The starting design is a 125-residue nanobody aimed at the protein component of ribonuclease P from a Clostridiales bacterium. Every structure and outcome here is a model's prediction, and none has been tested in the lab.

Target: MQKQYRLTGSRSFDYLYKRGAVYKNHILVLYVAKSKFSLPKVGFSVGKKVGGSVQRNRTKRRLREAFRRELEHIAVGYNYVIVARSGSAERSYDEMREAMISLLKQAGKYALSSEE

Starting nanobody: QVQLVESGGGVVQPGRSLRLSCAASGSLSRFRVIGWYRQAPGKQRELVASIQVKVRLTNYADSVKGRFTISRDNSKNTMYLQMNSLKPEDTAVYYCYAIDRLSLFYDDDRDYDYWGQGTQVTVSS

Residues are numbered sequentially along each chain, not by an antibody scheme. The binder's CDR2 lies along target residues Glu72 to Tyr78 and against the tail around Ala111. CDR3 reaches target Gln2, Leu39, Leu71 and Glu72, while CDR1 touches Tyr5 and Val76. The framework adds contacts with target Lys34 and Ser38. Each variant is compared with the parent sequence, meaning the best design up to that point.

How does Leu104Ser affect the binder? This CDR3 leucine rests against target Leu71 and Glu72.

Result: It probably outperforms the parent sequence, and is carried forward. Ser104 still touches Leu71, and its backbone hydrogen-bonds to target Arg68. Binder Arg32 now leans on Leu71 and Glu72, so the smaller residue may let the loops settle differently.

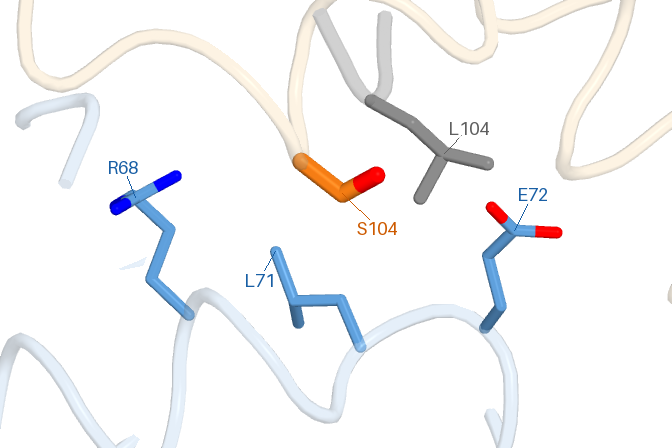
Leu104Ser beside target Arg68, Leu71 and Glu72, with the old side chain gray, the new one orange and target residues blue. In every panel, a dashed line is a polar contact in that particular model; the text follows the consensus of the predictions, so the two can differ.

Is the Ser103Ala version a better binder? In CDR3, Ser103 bonds to target Gln2 through its backbone.

Result: No, it is predicted to be poorer, and is dropped. The backbone bond survives, but binder Arg32 loses its bond to target Tyr5. The missing hydroxyl may have helped position the loop.

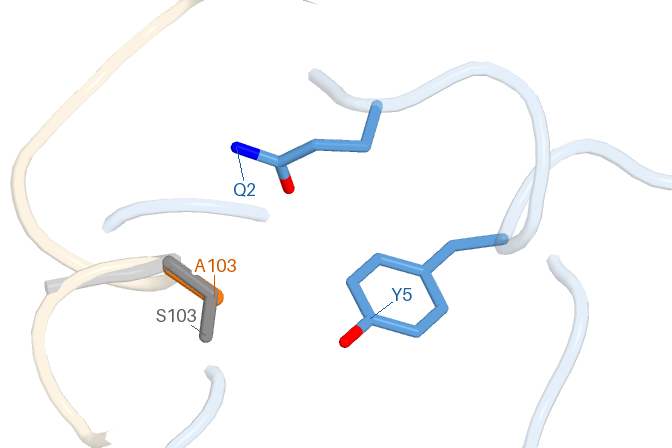
Ser103Ala with target Gln2 and Tyr5.

Does Asp107Ser push affinity up or down? This CDR3 aspartate hydrogen-bonds to the backbone of target Met1 and sits near the like-charged Glu65.

Result: Sharply down, by prediction, so it is not kept. Ser107 only grazes target Gln2. Losing the hold on Met1 seems to outweigh any relief from repulsion.

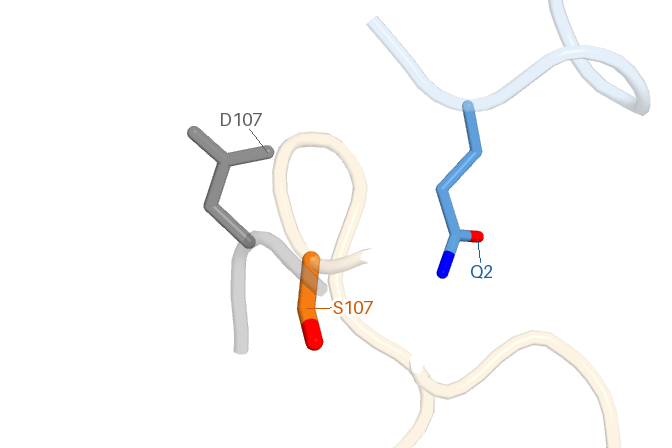
Asp107Ser near target Gln2, with the old binder laid onto the new pose.

Is Arg32Tyr expected to enhance or reduce affinity? In CDR1, Arg32 hydrogen-bonds to target Tyr5 and lies against Leu71 and Glu72.

Result: It is expected to enhance it, and joins the parent sequence. The ring contacts target Tyr5, Leu39, Pro40, Leu71, Glu72 and Val76. This largely hydrophobic patch plausibly suits an aromatic ring better than a charged chain.

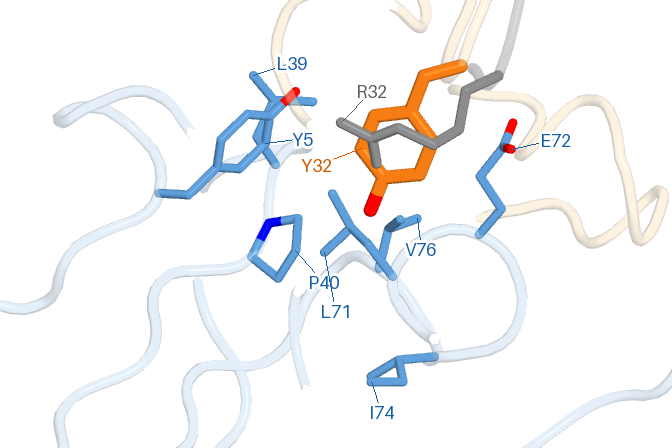
Arg32Tyr among target Tyr5, Leu39, Pro40, Leu71, Glu72 and Val76.

Would Val55Pro/Asp109Lys/Asp113Ser make the binder better? Val55 in CDR2 touches target Ala111, while the CDR3 aspartates brush Gln2 and Gln4, respectively.

Result: Probably not; it looks far worse, and is discarded. Pro55 still meets Ala111, but the other new residues find no stable partner. Proline may strain CDR2, or the added net positive charge may suit this basic target poorly; the edits cannot be separated.

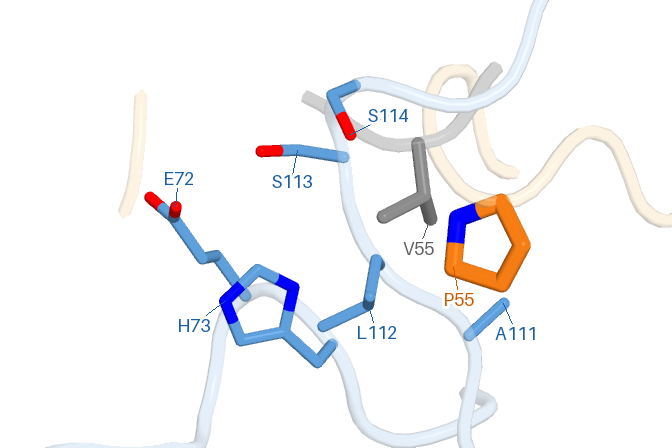
Val55Pro with target Glu72, His73 and Ala111 to Ser114.

Does Arg56Tyr/Ser103Glu/Phe105Tyr help or hurt? Arg56 in CDR2 touches target Ser114. In CDR3, Ser103 now hydrogen-bonds to target Gln2 and Tyr5, and Phe105 lies against Arg68.

Result: It is predicted to hurt badly, and is dropped. Tyr105 keeps the Arg68 contact, but Tyr56 scarcely reaches Ser114 and Glu103 has no lasting contact. Neighboring backbone bonds to target Met1 and Gln2 also vanish, suggesting a loosened grip on the N-terminus.

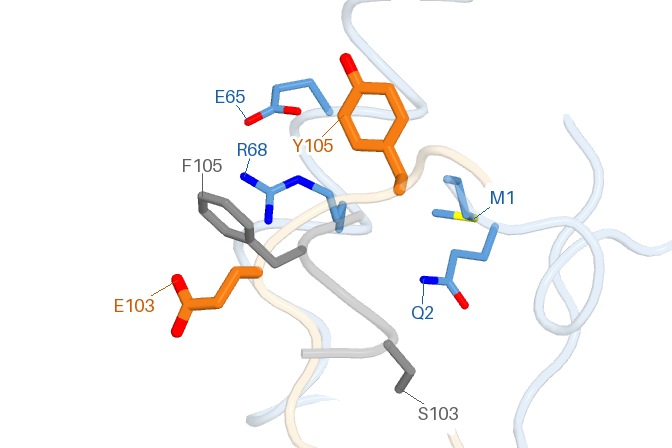
Phe105Tyr and Ser103Glu near target Met1, Gln2, Glu65 and Arg68, with the old binder laid onto the new pose.

How does Asp107Ser affect the binder now that it carries Tyr32? Here Asp107 forms a salt bridge with target Arg6.

Result: It probably underperforms the parent sequence, which stays. Serine cannot replace the charge pair and makes only glancing contact with target Gln2, a likely reason for the decline.

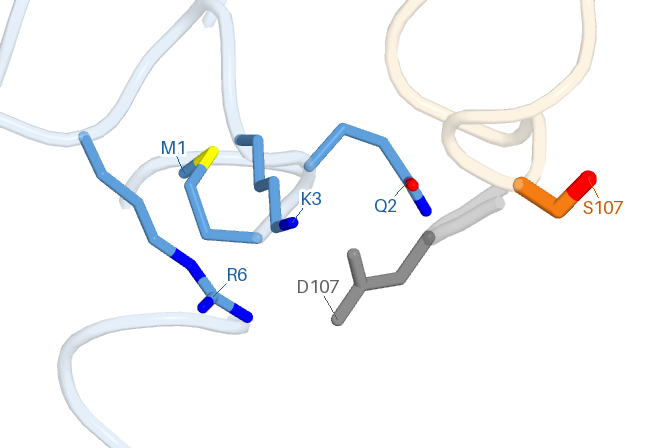
Asp107Ser with target Met1, Gln2, Lys3 and Arg6.

Is the Gln52Tyr/Ser103Asn/Asp108Glu version a better binder? Gln52 in CDR2 hydrogen-bonds to the target backbone at Glu72, Ile74 and Val76. In CDR3, Ser103 bonds to target Gln2 and Tyr5, and Asp108 to Gln2.

Result: No, it is predicted to be much poorer, and is set aside. No reliable pose emerges, so new contacts cannot be read. All three edits alter hydrogen-bonding residues, and any could contribute.

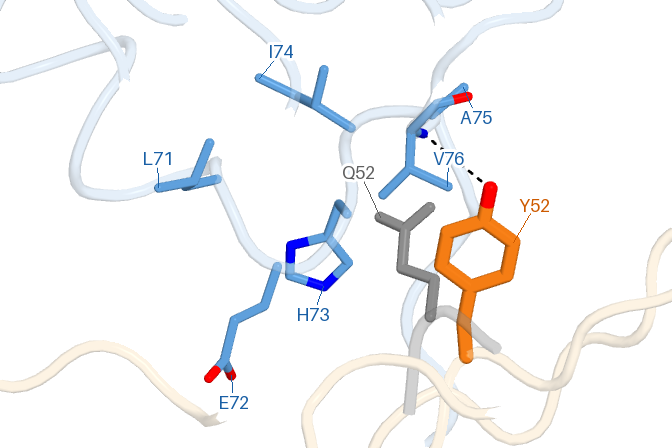
Gln52Tyr beside target Leu71 to Val76.

Does Leu57Met/Ser104Leu/Asp107Ser push affinity up or down? Leu57 in CDR2 just reaches target Ala111, Ser104 shares a backbone bond with Met1, and Asp107 pairs with Arg6.

Result: Up, by prediction, and all three edits are kept. Met57 lies against target Ala75 and Ala111. The restored Leu104 covers Leu71 and Glu72 and bonds to Gln2 through its backbone, while Ser107 rests on Gln2. Ser107 was unfavorable alone, so its effect may depend on its neighbors, or the other edits may outweigh it.

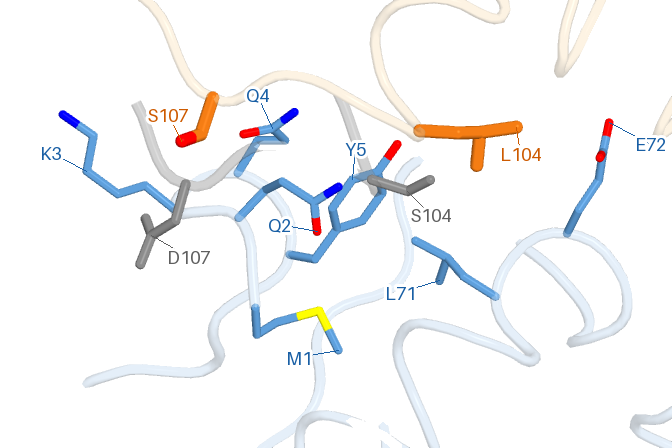
Ser104Leu and Asp107Ser with target Met1 to Tyr5, Leu71 and Glu72.

Is Leu104Gly expected to enhance or reduce affinity? The edit removes the side chain covering target Leu71 and Glu72.

Result: It is expected to reduce it greatly, and is not kept. Gly104 hardly touches target Gln2, and binder Ser103 loses bonds to target Gln4 and Tyr5. Since serine worked here earlier, glycine's flexibility may matter as much as the lost bulk.

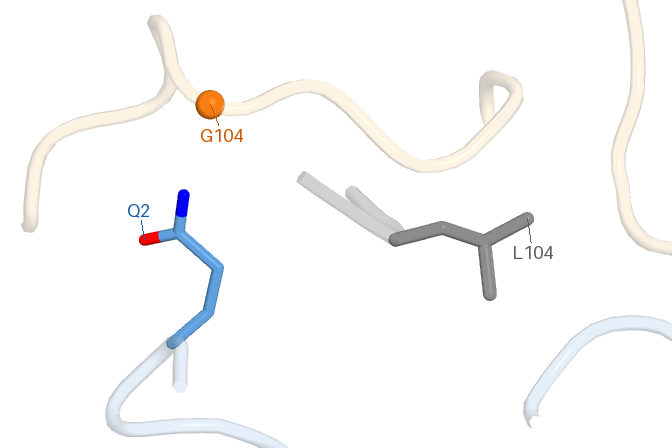
Leu104Gly near target Gln2, with the old binder laid onto the new pose.

Would Ser50Gly/Ile99Gly/Ser107Thr make the binder better? Ser50 in CDR2 skims target Ser38 and Val76. In CDR3, Ile99 skims Ser38 and Leu39, and Ser107 rests on Gln2.

Result: Probably not; it looks far worse, and is discarded. The model cannot place the binder with confidence. Such light contacts do not explain this, though two new glycines could destabilize the loops.

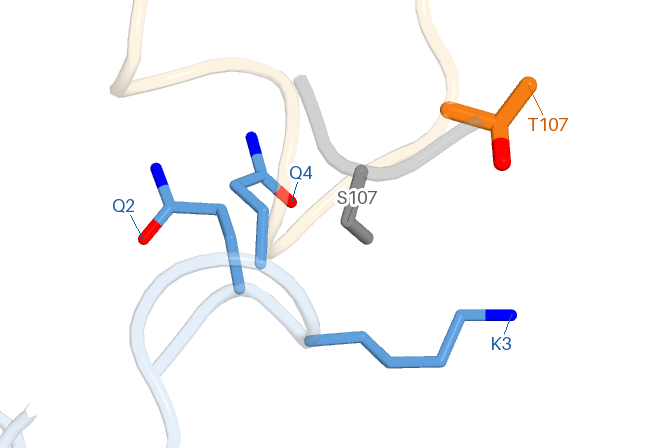
Ser107Thr near target Gln2, Lys3 and Gln4, with the variant laid onto the earlier design's pose.

Does Ser103Thr help or hurt? Ser103 now bonds to target Gln4 and Tyr5 through both backbone and side chain.

Result: Neither, by prediction, so serine stays. Thr103 makes the same bonds, which suggests that a small hydroxyl-bearing residue is what this spot needs.

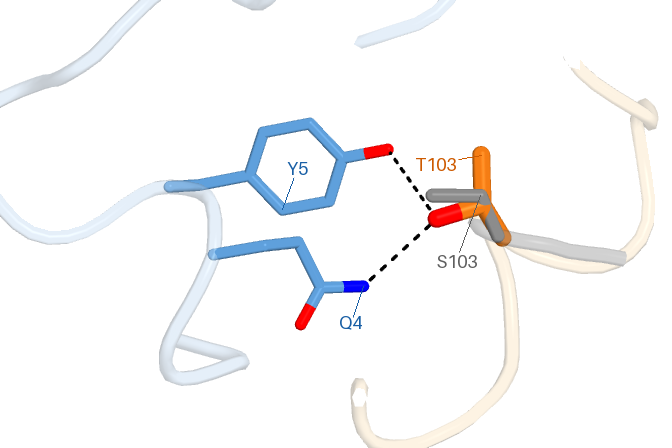
Ser103Thr with target Gln4 and Tyr5.

How does Gln52Trp affect the binder? Gln52 bonds to the backbone of target Ile74 and Val76 and nestles against Ala75 and Val76.

Result: It probably falls far below the parent sequence, and is dropped. As with the Tyr52 variant, there is no trustworthy pose. Glutamine's slim amide can both donate and accept hydrogen bonds, a fit to exposed backbone that a bulky ring is unlikely to match.

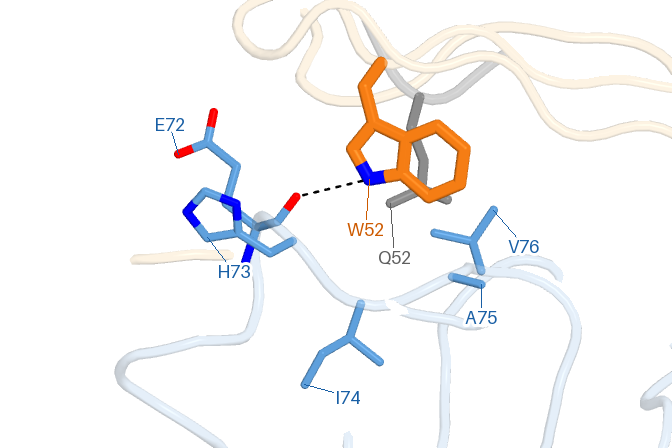
Gln52Trp beside target Glu72 to Val76.

Is the Lys54Arg/Arg56Gly/Asp108Asn version a better binder? In CDR2, Lys54 touches target Glu72 and Ser113 and bonds to Ser114, while Arg56 touches Ser114 and forms a salt bridge with Glu115. Asp108 in CDR3 has no stable partner.

Result: Yes, it is predicted to be better, and becomes the parent sequence. Arg54 keeps the Glu72 contact and a backbone bond to Ser114. Gly56 gives up the salt bridge, and Asn108 brushes target Gln4. Binder Met57 and Ile99 gain packing on target Ile74 and Leu39, respectively, which may explain the gain, though no single edit can be credited.

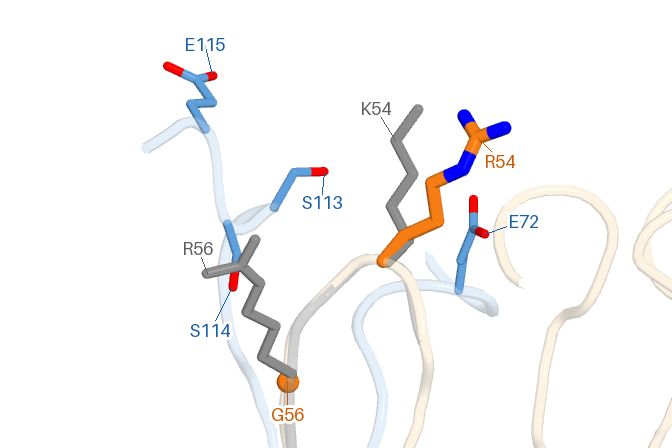
Lys54Arg and Arg56Gly with target Glu72, Ser113, Ser114 and Glu115.

Does Gly56Leu/Asn59Arg/Tyr106Phe push affinity up or down? In CDR2, Gly56 lightly touches target Ser114, and Asn59 skirts Lys34 and Val76 to Tyr78. The backbone of Tyr106 in CDR3 bonds to target Gln4.

Result: Down, by prediction, so it is not kept. Leu56 meets Ser114, Phe106 keeps its bond, and Arg59 bonds to the backbone of target Ser35 while lying on Gly77 and Tyr78. However, binder Tyr60 loses its bond to target Lys34, and binder Ser103 its side-chain bond to Gln4. The new contacts apparently fail to compensate.

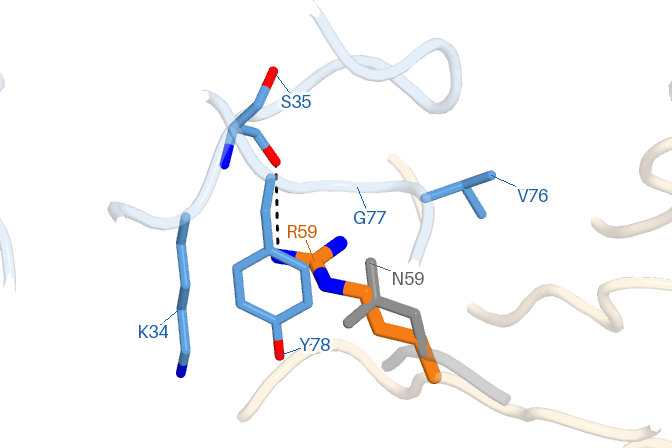
Asn59Arg among target Lys34, Ser35, Val76, Gly77 and Tyr78.

Is Leu104Tyr expected to enhance or reduce affinity? Leu104 still covers target Leu71 and Glu72, with a backbone bond to Gln2.

Result: It is expected to do neither, so leucine stays. Tyr104 contacts target Gln4 and Leu39 instead, binder Phe105 takes up Leu71, and binder Ser103 loses its bonds to Gln4. Gains and losses seem to cancel.

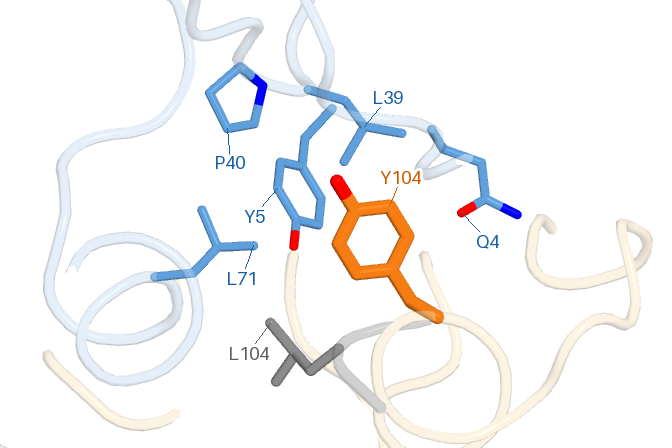
Leu104Tyr near target Gln4, Tyr5, Leu39, Pro40 and Leu71, with the old binder laid onto the new pose.

Would Met57Arg make the binder better? Met57 lies on target Ile74, Ala75 and Ala111.

Result: Probably not; it looks worse, and is dropped. Arg57 keeps Ala75 and bonds to the backbone of target Gly108, but leaves Ile74 and Ala111. Binder Val55 also loses target His73 and Leu112. This nonpolar surface probably prefers an uncharged side chain.

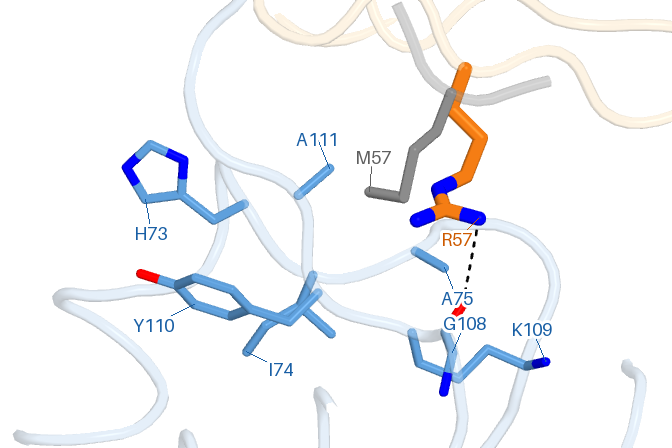
Met57Arg with target His73 to Ala75 and Gly108 to Ala111.

Does Tyr32Gln/Asn59Leu/Tyr97Asn help or hurt? Tyr32 rests on target Tyr5, Glu72 and Val76, and Asn59 skirts Lys34 and Val76 to Tyr78. Tyr97, at the base of CDR3, touches and hydrogen-bonds to target Ser38.

Result: It is predicted to hurt badly, and is discarded. Gln32 bonds to Tyr5 but lacks the ring's packing, and Asn97 has no stable contact. Leu59 settles on target Gly77 and Tyr78, which probably cannot offset the loss of both tyrosines.

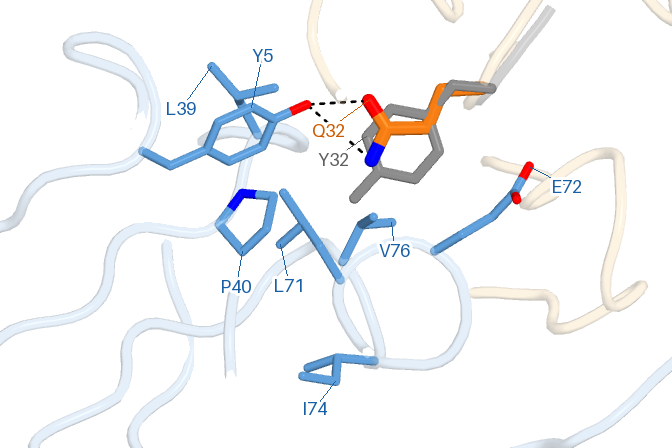
Tyr32Gln among target Tyr5, Leu39, Pro40, Leu71, Glu72 and Val76.

The best design overall carries Arg32Tyr/Lys54Arg/Arg56Gly/Leu57Met/Asp107Ser/Asp108Asn, with position 104 back at leucine. It is predicted to be far better than the start, and its interface is modelled with confidence.

Final nanobody: QVQLVESGGGVVQPGRSLRLSCAASGSLSRFYVIGWYRQAPGKQRELVASIQVRVGMTNYADSVKGRFTISRDNSKNTMYLQMNSLKPEDTAVYYCYAIDRLSLFYSNDRDYDYWGQGTQVTVSS

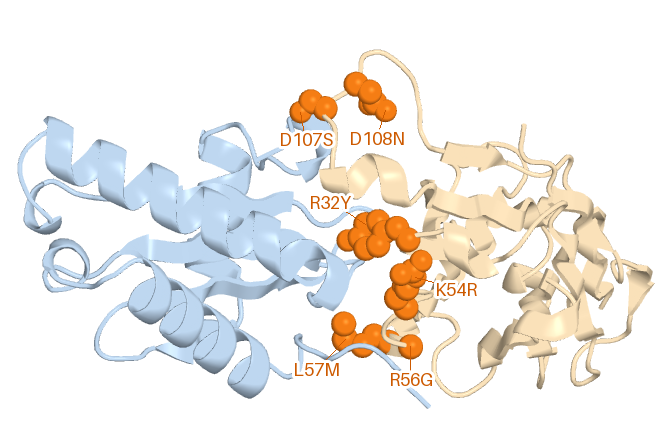
The final complex, with the target pale blue, the binder pale orange and side chains that differ from the start as orange spheres.

For this target, the predictions favor an aromatic ring at binder position 32, against target Tyr5, Glu72 and Val76, and glutamine at 52 to bond with the backbone from Glu72 to Val76. They favor nonpolar side chains such as Val55 and Met57 on the surface around target Ala75 and Ala111. In CDR3, they favor serine or threonine at 103 for target Gln4 and Tyr5, and leucine or tyrosine at 104, although serine suited an earlier parent sequence. Binder Tyr97 on target Ser38 and the salt bridges from binder Asp62 to target Lys34 and binder Arg101 to target Glu72 also support the modelled interface, but were never edited in isolation.

The predictions disfavor bulky rings at 52, arginine at 57, alanine at 103 and glycine at 104. Position 107 calls for care: replacing a well-paired aspartate with serine was unfavorable alone and came out ahead only alongside other edits.